The binder covers a patch of β-strands and bordering loops on the tail terminator from Burkholderiales, a surface where small and nonpolar side chains lie among arginines and other polar groups. It is a 72-residue minibinder that meets this patch with its first two helices and the loop that follows them.

Target sequence: MSDPVRVAFESRLAALVPALPTAWENTAYTPNLSVAFQKPALLRAAPENPAMGSAFYRETGVFQVTLCYPLNGGSGAADDRAKLIRGWFPRGSSVTASGVTVTIQRTPTIGPGASDGSFWCVPVSIPYYANILP

Starting binder sequence: DEEEEREELKELLEDMIGVFRYNKREVRETGDEEDYNKYREAKENIKIEEEDKEEYKDDPEIQELIREYEAI

Predicted complex (target, then binder):
């Protein structure tokens, strides 16, 4: 079974309509230069001991979604998709998988677009935490 | 309320310091350019708002956390 935090985020992202082709982490993906896609990545902290008196342990991290759009099409399409993703993960909302509830800690941040040489890329960063019962 | 907002910012700062210090160490150990780009992109994208910096300018605990975060 995959990590519950990863499953929660990836399942939630995949459910966003309209769907966008996705280069899942550590999975072969061959981009088509004429087709927009997204690249999710999960950045975790090392697990920390629970606070004194706490029955649970806190996992924290950032779910990063980089939106990659064909070059020379302007910035609007990627920005619109970034706003759609921002609204899909509202601050304080939760996503659950395998009994683990992941909470969106802050309204996702939409960063500046930049070319990577092949695509126009816009990063969306989603800070989160999950309280895990041992 | 104002104390709840402060606590949320404090928790965010503490959490993000932990995330990015850990990932910075992992990148140094692997040397992987892709991991470096992911960490740097996310770290630069998650900025402390100027409004928060001004609101808590006289709060030494919050100011220390901001300095720690921005130094990563």
């Amino acid at each position: 079974m995959s990590d519950p935090v990863r499953v929660a985020f990836e399942s939630r992202l995949a459910a966003l309509v309209p769907a966008l082709p996705t280069a899942w982490e550590n999975t072969a993906y061959t981009p088509n230069l004429s087709v927009a896609f997204q690249k999710p990545a999960l950045l975790r902290a090392a697990p920390e001991n629970p606070a004194m008196g706490s029955a649970f342990y806190r996992e924290t991290g950032v779910f990063q979604v980089t939106l990659c759009y064909p070059l020379n099409g302007g910035s609007g399409a990627a920005d619109d998709r970034a706003k759609l993703i921002r609204g899909w993960f509202p601050r304080g909302s939760s996503v659950t998988a395998s009994g683990v509830t992941v909470t969106i800690q802050r309204t996702p941040t939409i960063g500046p677009g930049a070319s990577d040489g092949s695509f126009w890329c816009v990063p969306v960063s989603i800070p989160y935490y999950a309280n895990i019962l041992p | 309320d104002e104390e709840e907002e402060r606590e949320e910012l404090k928790e965010l700062l503490e959490d993000m310091i932990g995330v990015f210090r850990y990932n910075k160490r992992e990148v140094r150990e692997t040397g992987d350019e892709e991991d470096y780009n992911k960490y740097r992109e996310a770290k630069e994208n998650i900025k402390i708002e100027e409004e928060d910096k001004e609101e808590y300018k006289d709060d030494p605990e919050i100011q220390e956390l901001i300095r720690e975060y921005e130094a990563i």

All structures here are models, and every effect on binding is predicted from them rather than measured. Each mutant is compared with the parent, meaning the best design up to that point.

The first mutant carries V19W in helix 1, where the valine rests against the target's A45, T60 and G61. The substitution is computed to be strongly unfavorable, and the mutant cannot be placed reliably on the target. Valine lies close to the target's backbone here, so there is probably no room for an indole ring.

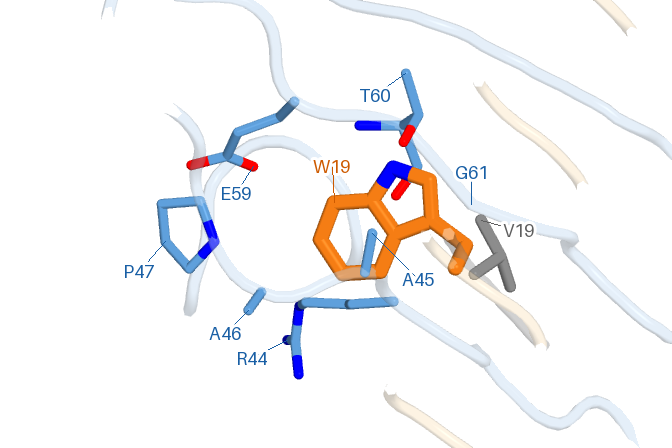
Binder substitution V19W laid onto the parent's pose near target A45, T60 and G61, with the old side chain gray, the new one orange and target residues blue. In every panel, a dashed line is a polar contact in that particular model; the text follows the consensus of the predictions, so the two can differ.

D15L changes a helix 1 aspartate that forms a salt bridge with target R58, donates or accepts a hydrogen bond with Q105 and touches T60. Predicted affinity is much lower. Leucine still touches T60 and Q105 but makes neither polar bond, and the binder's L12, V19 and N45 also lose contacts. The site appears to need the carboxylate, which nonpolar contact does not replace.

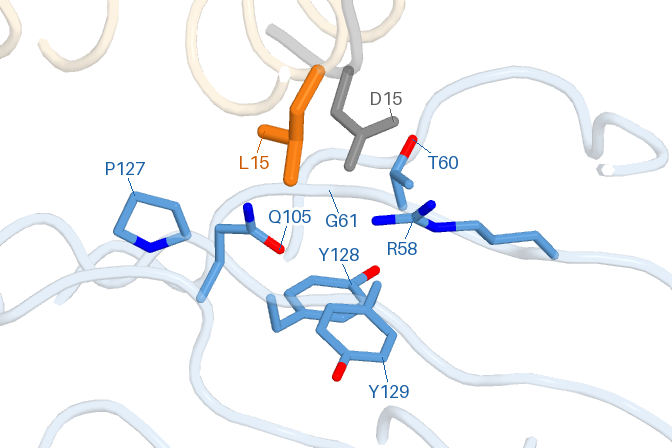
Binder substitution D15L with target R58, T60 and Q105.

In the loop after helix 2, E49P replaces a glutamate that pairs with target R106. This mutant is a far poorer predicted binder, and its model settles on no trustworthy pose. Proline removes the charge, but it also restricts the backbone and lacks an amide hydrogen, so a distorted loop is a plausible cause.

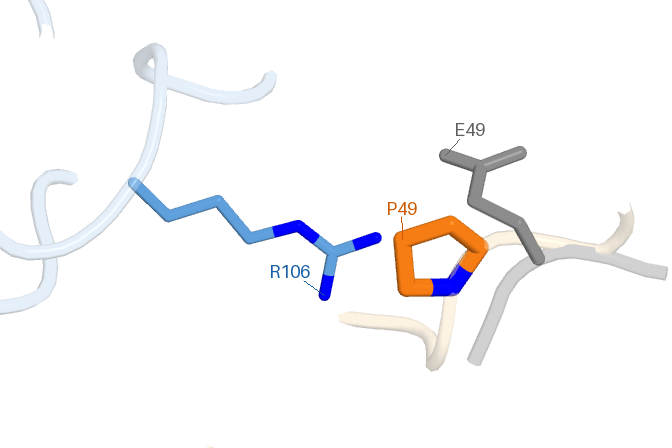
Binder substitution E49P laid onto the parent's pose beside target R106.

K47R alters the same loop, at a lysine whose backbone hydrogen-bonds to target R106. Predicted affinity is essentially unchanged, and the lysine stays. The arginine makes no consistent contact with the target. Since the original bond came from the main chain, the side chain probably contributes little.

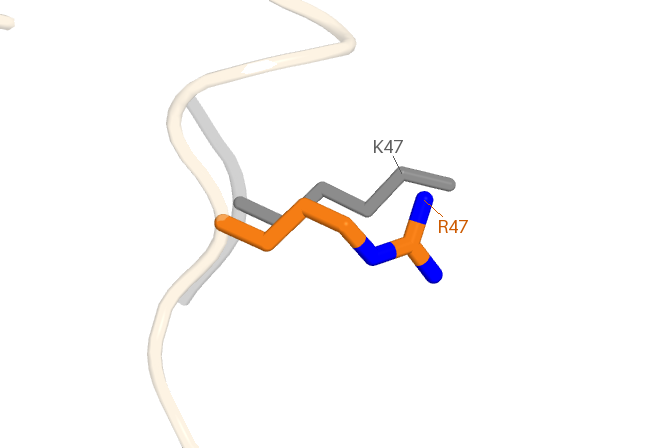
Binder substitution K47R, with no target residue near enough to be drawn.

F20Y adds a hydroxyl to the helix 1 phenylalanine that lies against target V62. The mutant underperforms badly in silico, leaving its position on the target uncertain. The ring probably occupies a close, nonpolar space, where a polar group would lose its water without finding a partner.

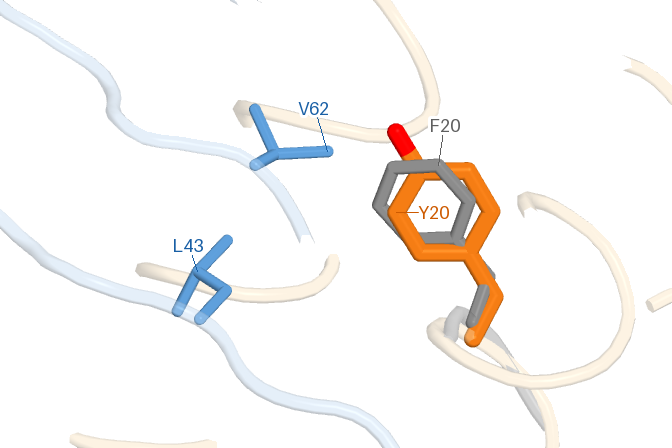
Binder substitution F20Y with target L43 and V62.

A42G removes a methyl group from helix 2 that only grazes the target's L43, V62, Q64 and S125. Predicted affinity falls sharply, and no dependable complex emerges. Such light contacts hardly explain the result. Glycine may loosen the helix, or leave a cavity where the methyl group filled a small gap.

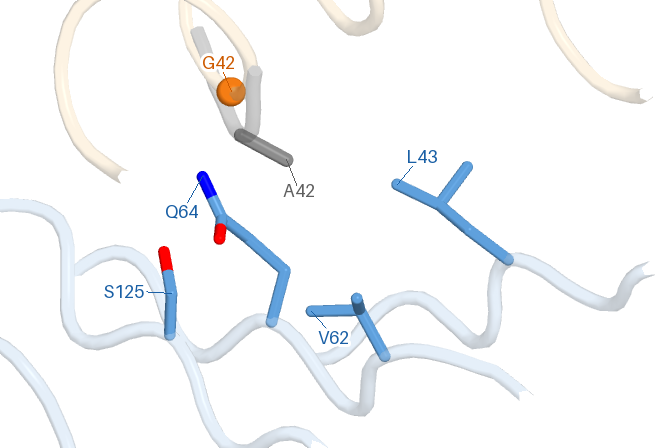
Binder substitution A42G laid onto the parent's pose near target L43, V62, Q64 and S125.

The substitution M16E falls on a helix 1 methionine nestled against target V62 and P127. It is computed to be highly unfavorable, with no reliable binding arrangement. A flexible nonpolar chain suits these neighbors, whereas a carboxylate would probably be costly to bury between them.

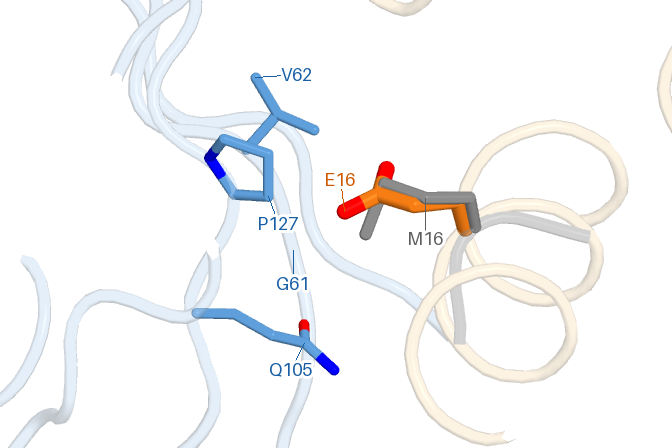
Binder substitution M16E laid onto the parent's pose near target V62 and P127.

E49Q exchanges the loop glutamate that pairs with target R106 for its neutral amide. The mutant performs about as well as the parent in silico and is not carried forward. Glutamine keeps no lasting hold on the target, so the salt bridge seems dispensable. By inference, the trouble with proline at this position lay in the backbone rather than in the missing charge.

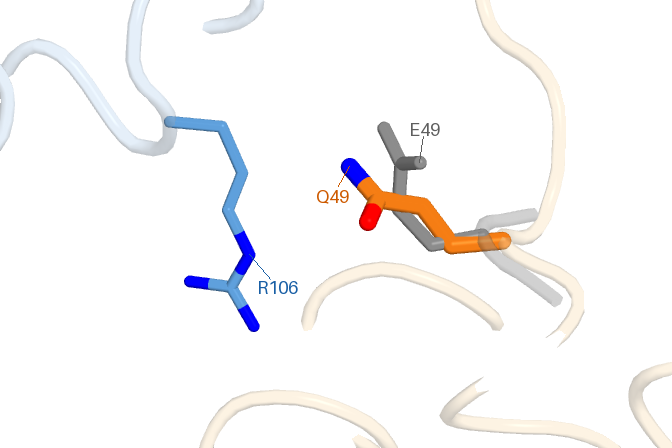
Binder substitution E49Q beside target R106.

L12Y puts an aromatic ring in place of the helix 1 leucine that contacts target Q105, R106 and P127. The mutant is a better predicted binder and becomes the parent. Tyrosine keeps the same partners, and the binder's N45 gains a contact with target P123. The broad ring may cover the proline and the long glutamine and arginine side chains more fully, while its hydroxyl is compatible with their polar ends.

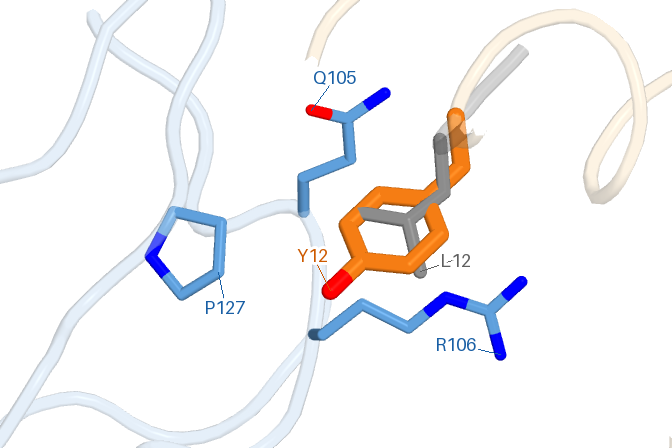
Binder substitution L12Y with target Q105, R106 and P127.

On this background, E41I replaces a helix 2 glutamate that hydrogen-bonds to target Q64 and T66 and touches P123. Predicted affinity is higher, and the design with both L12Y and E41I becomes the parent. Isoleucine gives up the hydrogen bonds but stays against P123. The binder's K38 gains a backbone hydrogen bond with target Q64, while its N23 and N45 lose nonpolar contacts with L43 and P123, respectively. The glutamate's bonds may not have repaid the cost of partly burying a charge, and a hydrocarbon is a natural neighbor for proline.

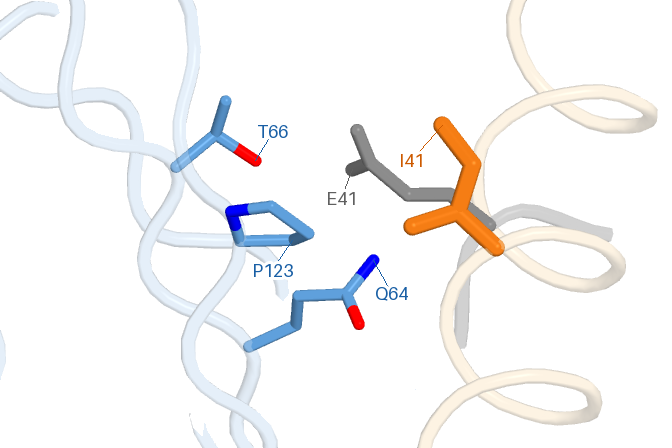
Binder substitution E41I with target Q64, T66 and P123.

L9V shortens a helix 1 leucine that only brushes target R106. The substitution is computed to be roughly neutral and is not kept. Valine makes the same faint contact, suggesting that this position is peripheral to the interface.

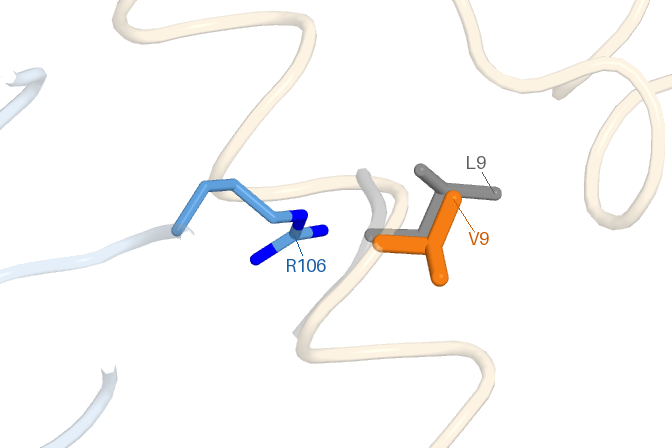
Binder substitution L9V near target R106.

E11R reverses the charge of a helix 1 glutamate that lies along target R58 and forms a salt bridge with it. The mutant is a comparable predicted binder, so the parent stands. The new arginine still rests against R58, now bringing like charges together. The contacts do not explain this tolerance, although an exposed ion pair may be worth little when the binder's D15 is also available to R58.

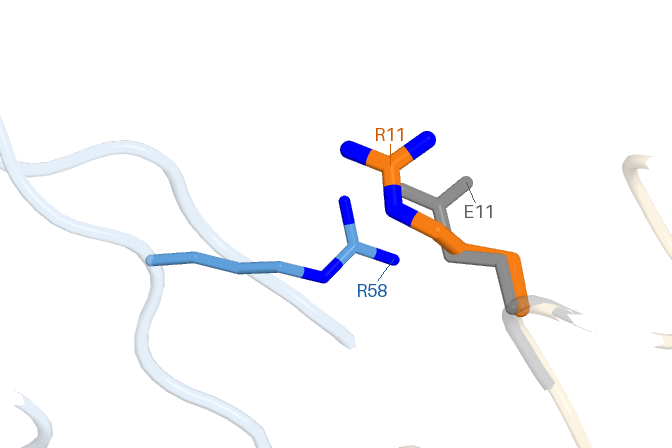
Binder substitution E11R beside target R58.

M16F introduces a ring at the methionine, which in the current parent mainly touches target P127. Predicted affinity is far lower. Phenylalanine reaches target G61 and V62 as well as P127, and the binder's N45 gains a backbone hydrogen bond with T109. However, the binder's Y12 loses contact with P127 and its I46 with V62. The rigid ring seems to crowd out its neighbors. Together with M16E, this suggests that the site needs both nonpolar character and an adaptable shape.

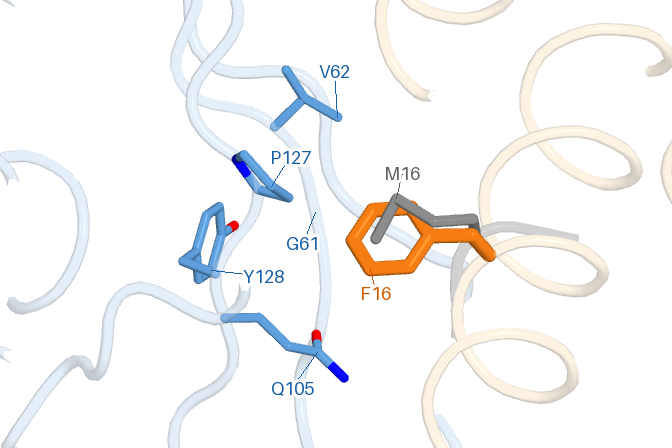
Binder substitution M16F with target G61, V62 and P127.

I46V trims the loop isoleucine that sits against target V62 and S125. Predicted affinity hardly moves, and isoleucine is retained. Valine keeps the V62 contact and loses S125, while the binder's N23 regains its contact with target L43. Either branched side chain appears able to cover V62 adequately.

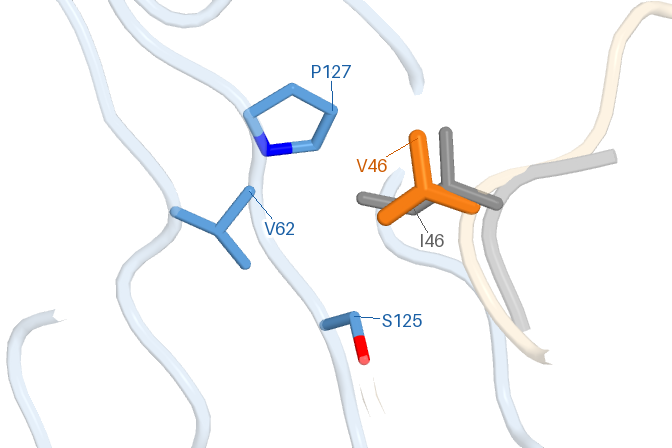
Binder substitution I46V with target V62, S125 and P127.

Y22V removes a helix 1 ring that lies over the target's loop residues A45 and A46. In silico the mutant is on a par with the parent, which remains in place. Valine touches only A46, but the binder's Y39 now meets target L43 and hydrogen-bonds to the backbone of R44. These new contacts may compensate for the lost ring.

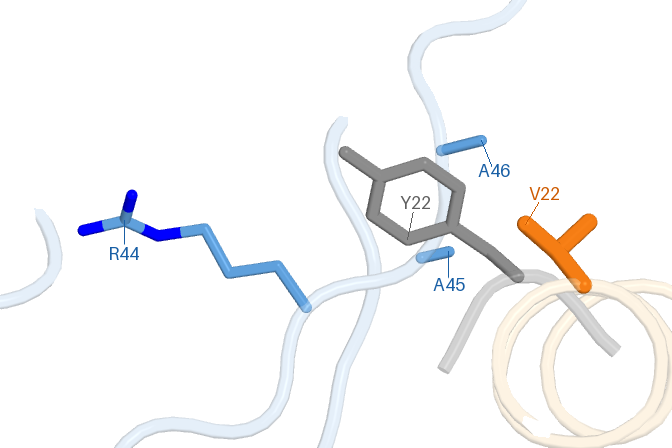
Binder substitution Y22V with target R44, A45 and A46.

F20D places a short acidic side chain where the helix 1 phenylalanine meets target V62. The mutant is a much poorer predicted binder and adopts a different pose, in which the aspartate has no persistent target contact. Both tyrosine and aspartate bring polar groups to this position, so it probably requires a fully nonpolar side chain.

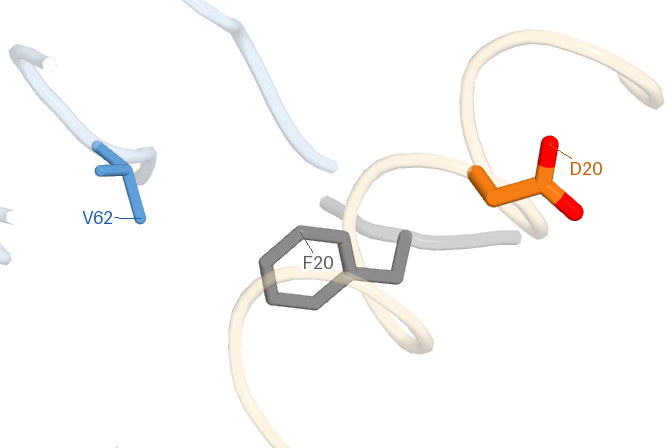
Binder substitution F20D with target V62.

The best design overall carries L12Y and E41I. Its predicted affinity is much higher than that of the starting binder, and its interface is modelled with confidence.

Final binder sequence: DEEEEREELKEYLEDMIGVFRYNKREVRETGDEEDYNKYRIAKENIKIEEEDKEEYKDDPEIQELIREYEAI

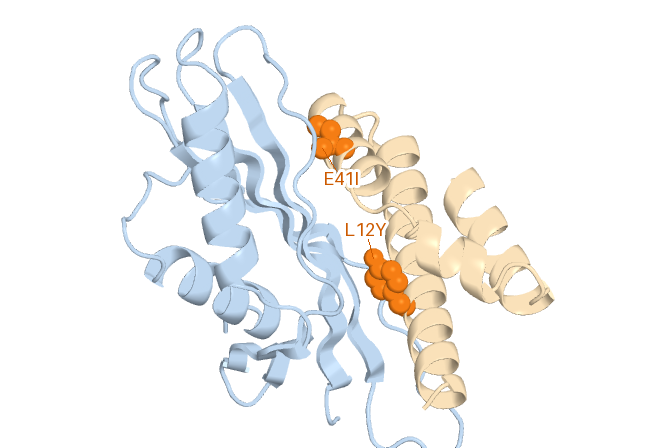
The final complex, with the target pale blue, the binder pale orange and the side chains that differ from the start shown as orange spheres.

For this target, the predictions favor a closely fitted nonpolar center on helix 1. The binder's position 19 suits a compact side chain such as valine against target A45, T60 and G61. Position 20 suits phenylalanine against V62, and position 16 a flexible methionine against P127. Around this center, the models prefer aspartate at 15 for target R58 and Q105, tyrosine at 12 over Q105, R106 and P127, isoleucine at 41 against P123, and alanine rather than glycine at 42. The binder's N23, K38 and N45 add polar bonds in the final model, although no mutant tests them.

Binder positions 9, 11, 22, 46 and 47 each accept the substitution tried, and position 49 accepts glutamine, so a modelled contact or salt bridge is not necessarily an important one. The changes that the predictions disfavor are bulky rings at 16 or 19, charge at 16, polar groups at 20, loss of the carboxylate at 15, glycine at 42 and proline at 49.